The site on this target, a DUF1653 domain-containing protein from Microbacterium, mixed exposed nonpolar side chains with charged ones. A nanobody had to cover the former without stranding the latter away from water. All structures and binding effects here were predicted by a model, and none is an experimental finding.

Target sequence: MGLPSGAQGGSHRRREDNMDRVIDPRFESRQVTDDEWLIVDHRYGPNDLRGTVACVYRVEDGVVDVVWLRDLPLAGCYQTVFDVLEDIRRFYVHEEHKHLHAV

Starting nanobody: QVQLVETGGGLVQAGGSLRLSCAASGNTSGIAVTGWFRQAPGKQRELVAAIILSRYLLYADSVKGRFTISRDNTKGSVYLQMNSLKPEDTAVYYCAAAVANRRGSGFAYWGRGTQVTVSS

Predicted structure:
Amino acid sequence: MGLPSGAQGGSHRRREDNMDRVIDPRFESRQVTDDEWLIVDHRYGPNDLRGTVACVYRVEDGVVDVVWLRDLPLAGCYQTVFDVLEDIRRFYVHEEHKHLHAV
Amino acid sequence: QVQLVETGGGLVQAGGSLRLSCAASGNTSGIAVTGWFRQAPGKQRELVAAIILSRYLLYADSVKGRFTISRDNTKGSVYLQMNSLKPEDTAVYYCAAAVANRRGSGFAYWGRGTQVTVSS
């Protein structure tokens, strides 16, 4: 879901900018150096250790490794930090649907 | 394989200080994160502080401003300086290490722990 990039294929009804600005993403990649990122969970305060999901670092072009600080059933390497972030988002969307149905 | 050994625990009065040390041996070149965890009786183990690669530091809210994690790159040892200690800091403190490219496992290597007891 939506960053306000404007590049949504195929849809004529654009809600992209207003929805994207109103919806702060829960998970964000924060670049620490040229080759290192943290994945943070904004449900926690900015210095709460529980809010750091993973650290990600580039091994070579097209390969990043992940060190998980939160025990998630997800892969240990990906092509980009964006792929890590999207896999986390996908996992938590699935978990949210389980809670709604379980109630 | 990585082996981790904690030292520096003990008994201290509230307001006092302790410095924990974590010595790592074995194949340490793959360590990307070193963290300090603690577990008080009847409580879940919690991450207290972590140092990522050699520069990014993370702290639990409950210890921020009182505890400092650091690394001696020459020795490869990781330290936890604990100041202004409170009785609620009483716990077994564990050093743990996480290596990259391990599927979803988090911290894979753990020390045996060192007891910290803060008396009122």

Numbering runs sequentially along each chain rather than by an antibody scheme. Each candidate was made from, and compared with, the best design so far.

## Candidate 1: I52W

The CDR2 replacement I52W was predicted to be deleterious. Isoleucine had rested against target L38, whereas with tryptophan the model could not place the nanobody reliably. The indole may have been too large for that space.

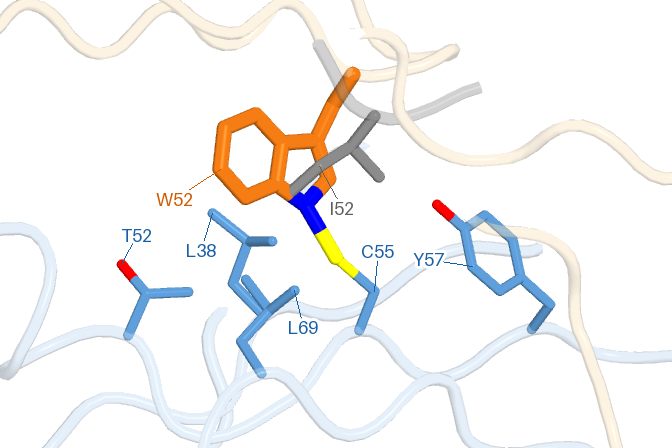
I52W near target L38, C55 and Y57, with the old side chain gray, the new one orange and target residues blue. The close-ups each come from a single predicted structure, whose polar contacts are dashed; only those that persist from model to model count as bonds in the text.

## Candidate 2: I52Y and L58I

Pairing I52Y with L58I in CDR2 gave a poorer predicted binder. The original side chains had met target L38 and L49, respectively, but the new binding mode was uncertain. Another aromatic ring at position 52 was a plausible cause, though L58I could have contributed.

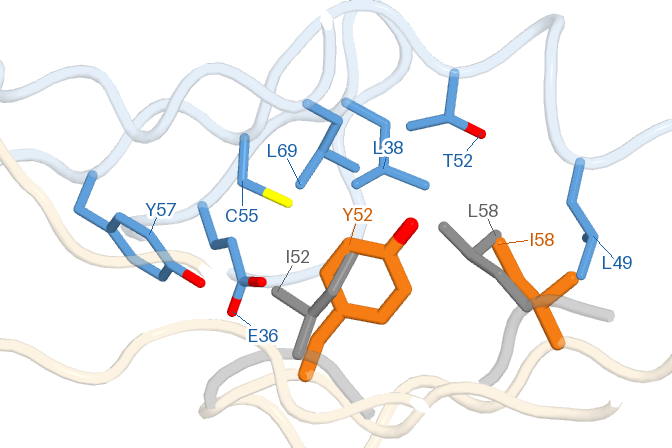
I52Y and L58I with target E36, L38 and L49.

## Candidate 3: L53G and Y56D

Together, L53G and Y56D were predicted to be neutral. Glycine only grazed target E36, where leucine had packed, and aspartate met target V32 instead of L38. Binder A32 gained contact with target Y57, perhaps offsetting the lost nonpolar surface.

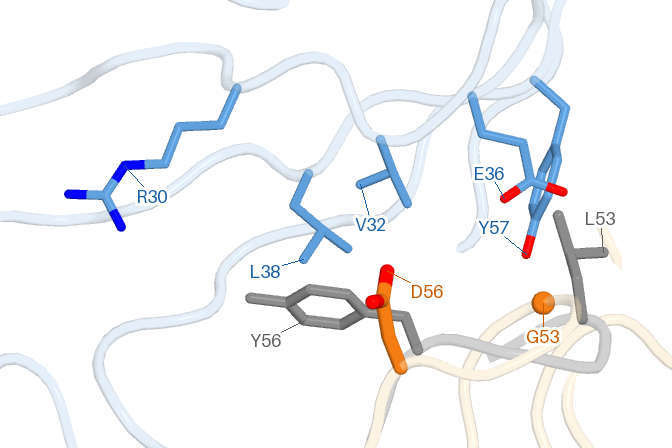
L53G and Y56D beside target V32, E36, L38 and Y57.

## Candidate 4: R103F

In CDR3, R103F left the expected affinity about the same. Arginine had merely brushed target L74 and G76, and phenylalanine found no lasting partner, so little appeared to be at stake.

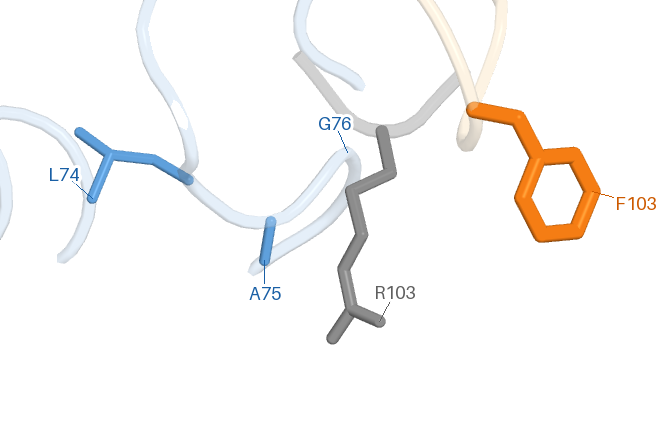
R103F near target L74, A75 and G76.

## Candidate 5: L53M and A100L

With L53M and A100L, the nanobody was more likely to bind, by the model, and both were carried forward. Methionine lay against target Y57, whereas the old leucine had met E36. Binder L100 retained alanine's contact with that tyrosine, and binder A32 added packing and a backbone hydrogen bond to it. Enclosing the ring in nonpolar groups probably helped, although neither replacement was tested alone.

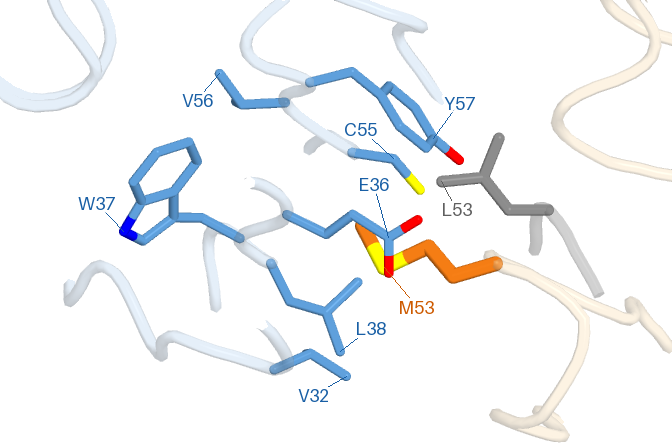
L53M with target E36, C55 and Y57.

## Candidate 6: V33Y and R55Y

Combining V33Y in CDR1 with R55Y in CDR2 was expected to reduce affinity sharply. Valine had fitted against target C55 and V67, while arginine had no stable contact. No dependable pose emerged afterward, possibly because tyrosine crowded the valine's space.

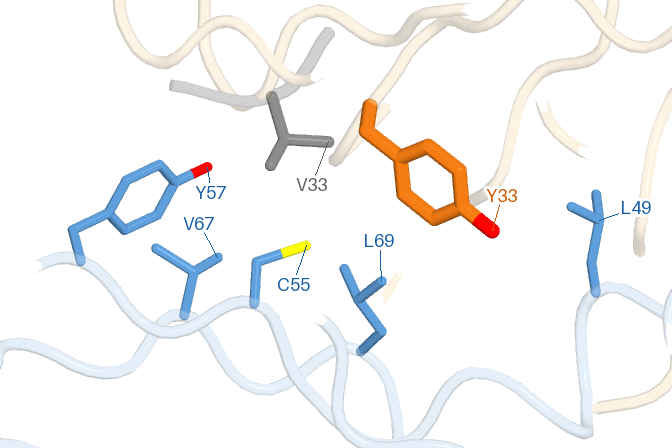
V33Y near target C55, V67 and L69.

## Candidate 7: I52W

On the updated design, I52W was predicted to be strongly deleterious. Isoleucine's packing against target L38 again gave way to an uncertain pose, suggesting that the earlier gains had made no room for tryptophan.

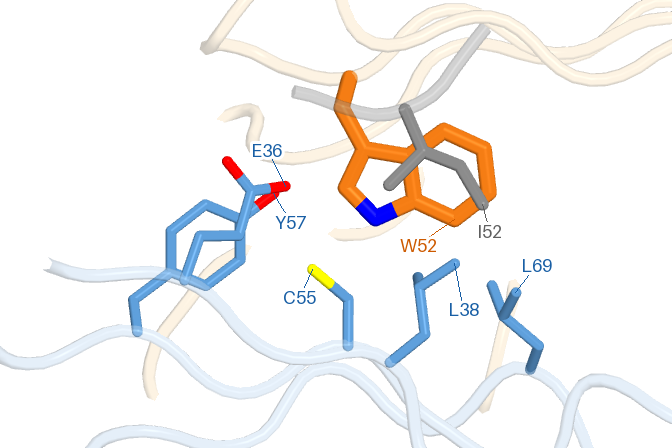
I52W among target E36, L38, C55 and Y57.

## Candidate 8: L57P

The CDR2 replacement L57P produced a far better predicted binder and was retained. Neither leucine nor proline held a steady contact with the target, so contacts did not explain the gain. Proline restricts backbone rotation and may have held the neighbouring residues in a shape suited to binding.

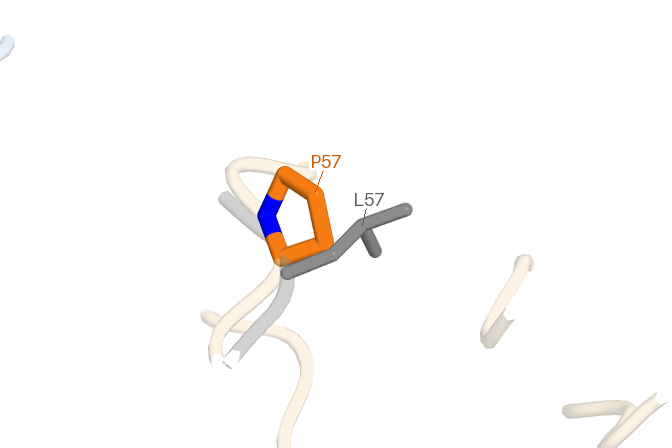
L57P, with no target residue near enough to draw.

## Candidate 9: M53R and L100N

The model rated the combination of M53R and L100N less likely to bind. Arginine preserved methionine's backbone hydrogen bond to target E36 and its packing on Y57. Asparagine, however, only skimmed target Y57, D65 and V67. Losing leucine's cover over the tyrosine was a likely cost, though the added charge could also have mattered.

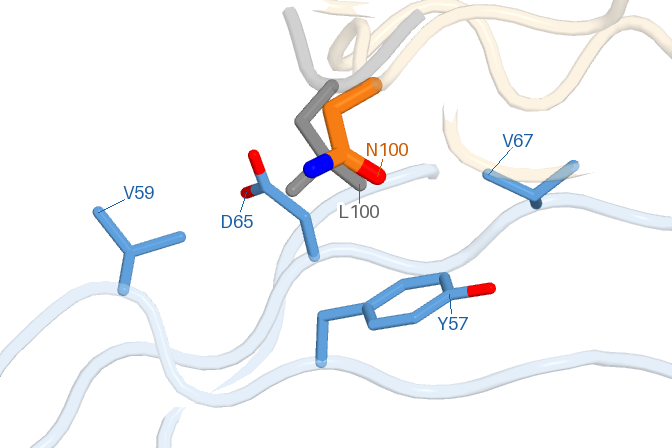
L100N beside target Y57, D65 and V67.

## Candidate 10: Y59K and L100S

A large drop in affinity was predicted for Y59K with L100S. Lysine kept the main-chain hydrogen bond to target L49, which needs no particular side chain. Serine traded leucine's packing on target Y57 for a hydrogen bond to D65. That bond may have been poor compensation, but removing the binder's tyrosine was an equally unresolved factor.

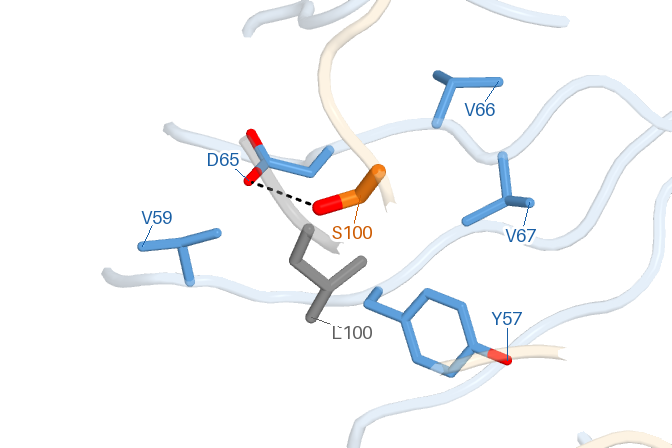
L100S with target Y57, D65 and V67.

## Candidate 11: A32G and L58F

A32G and L58F together made a much poorer predicted binder. Glycine lost alanine's packing on target Y57, and phenylalanine met target L38 and L49 rather than L49 and T52. The nanobody shifted, and binder M53 lost its backbone hydrogen bond to target E36. New nonpolar contacts elsewhere apparently could not repay these losses.

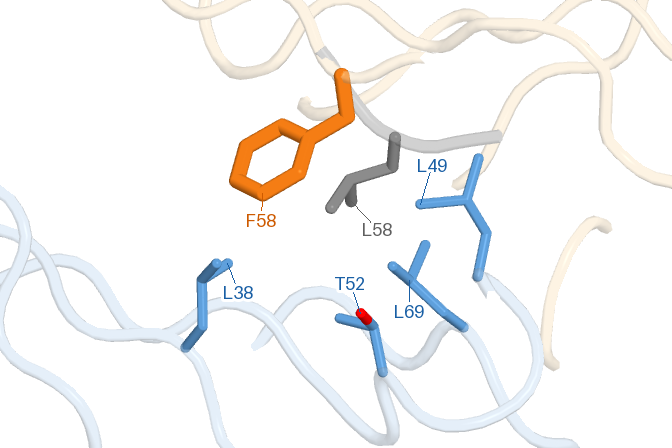
L58F among target L38, L49, T52 and L69.

## Candidate 12: L100A and G104P

With L100A and G104P in CDR3, binding became far less likely, by the model. Alanine no longer reached target Y57, and proline lost glycine's glancing contacts with target V66, W68 and G76. Reduced packing, a constrained loop or both may have outweighed new CDR2 contacts with target N47.

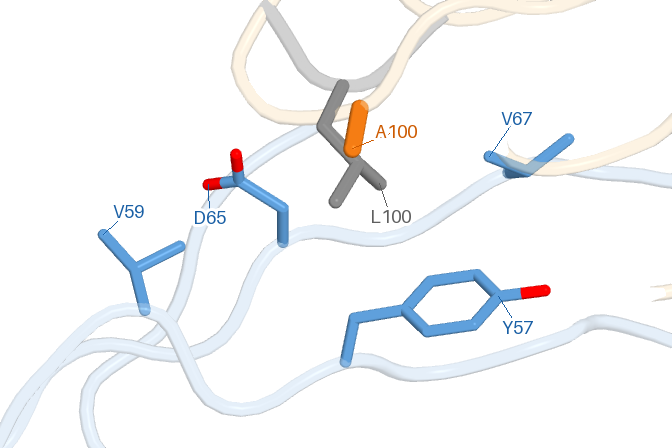
L100A near target Y57, V59, D65 and V67.

## Candidate 13: R102W and G104Q

The pair R102W and G104Q was expected to reduce affinity greatly. Tryptophan lay against target G76 and C77 but gave up arginine's salt bridge to E60. Glutamine made no persistent contact where glycine had lightly touched the target. Either replacement could have been responsible.

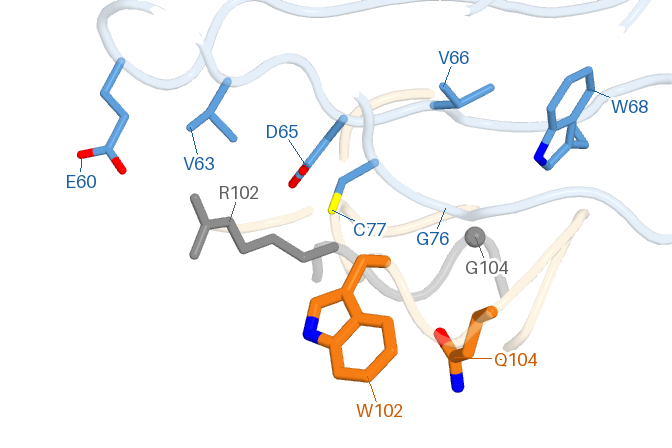
R102W and G104Q with target E60, W68, G76 and C77.

## Candidate 14: G104F

On its own, G104F was predicted to be deleterious. Glycine's faint contacts with target V66, W68 and G76 disappeared, and the ring gained none. Together with the proline and glutamine variants, this suggested that CDR3 needed glycine's small size or backbone freedom here.

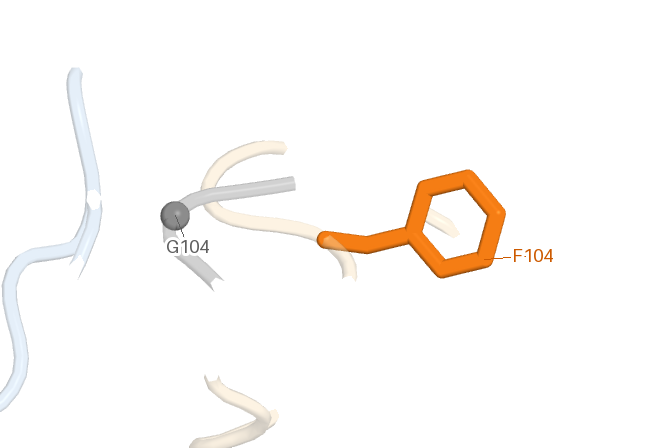
G104F with the old binder laid onto the new pose and no target residue near enough to draw.

## Candidate 15: Y56V

Y56V was neutral in the prediction. Tyrosine had covered target V32 and L38, while valine scarcely reached V32. Binder N101 gained a backbone hydrogen bond to target D65, and binder K64 lost its bond to the target N47 backbone. As with aspartate earlier, the ring seemed dispensable.

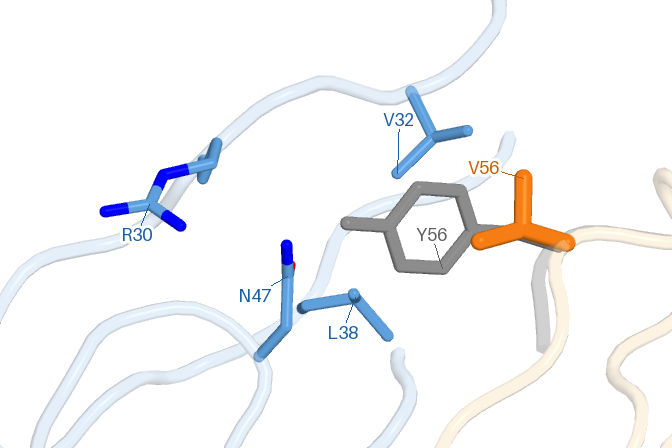
Y56V near target R30, V32, L38 and N47.

## Candidate 16: I52T and S54G

I52T with S54G was expected to enhance affinity, and both were kept. Threonine exchanged isoleucine's packing on target E36 and L38 for a hydrogen bond to E36. Glycine dropped serine's side-chain bond to that glutamate but retained the backbone one. Binder Y56 and P57 gained hydrogen bonds to target R30 and N47, respectively. A compact hydroxyl-bearing residue plausibly suited the carboxylate, though the two replacements were not separated.

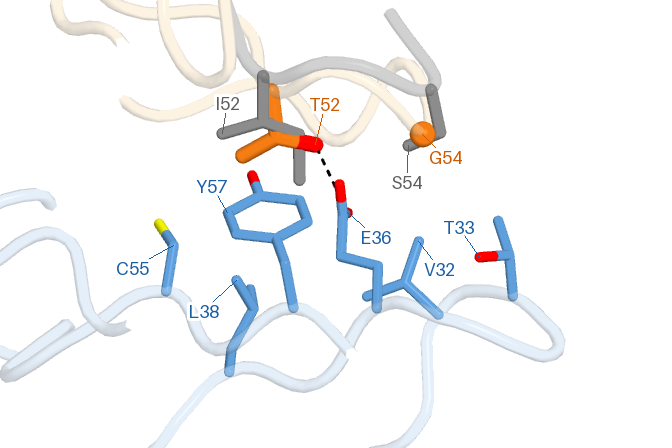
I52T and S54G beside target T33, E36 and L38.

## Candidate 17: R102F and R103I

Predicted affinity changed little with R102F and R103I. Phenylalanine lost the salt bridge to target E60, kept contacts with D65 and C77, and added packing on V59 and V63. Isoleucine, like the arginine before it, only grazed target G76. Nonpolar contact may have substituted for the charge pair.

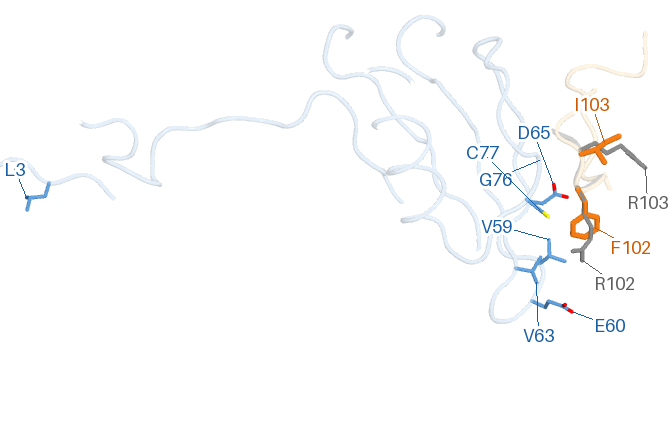
R102F and R103I with target V59, E60, V63, D65 and C77.

## Candidate 18: T52L and L100A

T52L combined with L100A yielded a poorer predicted binder. Leucine at position 52 met target L38, C55 and L69 but could not supply threonine's hydrogen bond to E36, while alanine lost the packing on target Y57. The pose moved, and binder A32 and M53 lost their backbone hydrogen bonds to target Y57 and E36, respectively. Both anchors seemed to have loosened.

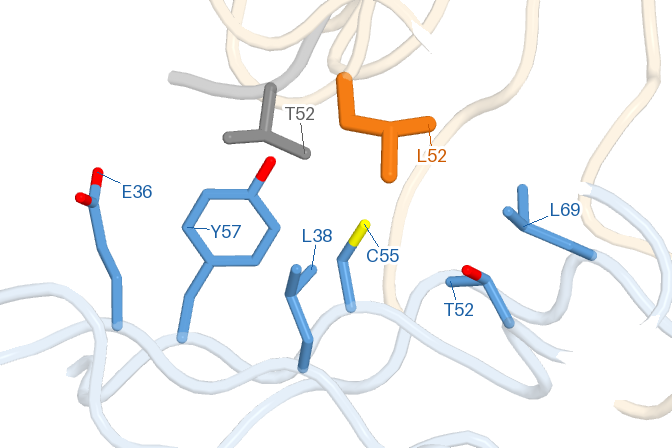
T52L among target E36, L38, C55 and L69.

## Candidate 19: R103I

Alone, R103I was predicted to be neutral. Both side chains just brushed target G76, consistent with a peripheral position. This also implied that R102F had been roughly neutral in the earlier pair.

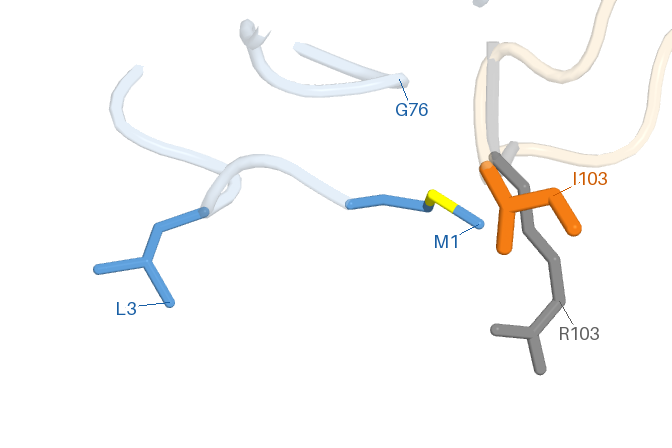
R103I near target M1, L3 and G76.

## What the target favored

The best design overall was candidate 16, carrying I52T, L53M, S54G, L57P and A100L. It was a far better predicted binder than the start, with a confidently modelled interface.

Final nanobody: QVQLVETGGGLVQAGGSLRLSCAASGNTSGIAVTGWFRQAPGKQRELVAAITMGRYPLYADSVKGRFTISRDNTKGSVYLQMNSLKPEDTAVYYCAAAVLNRRGSGFAYWGRGTQVTVSS

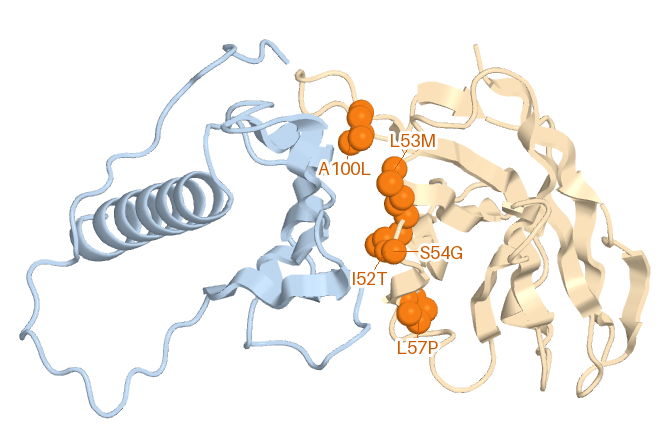
The final complex, with the target pale blue, the binder pale orange and side chains differing from the start as orange spheres.

The predictions favored nonpolar cover for target Y57, supplied by binder A32, M53 and L100. Every candidate that shortened L100 or made it polar fared worse, although each carried a second replacement. At target E36, they favored hydrogen bonds from a compact threonine at binder position 52 and from the backbone of positions 53 and 54.

Proline at binder position 57 gave the clearest single gain. Next to it, binder L58 packed against target L49, and the Y59 backbone bonded to target N47 and L49. Binder R102 paired with target E60, though phenylalanine served about as well, and binder positions 56 and 103 tolerated the changes tried.

The predictions argued against aromatic side chains at binder position 52 and against replacing G104. Less certainly, they also discouraged enlarging binder V33 or L58 and removing the side chain of A32.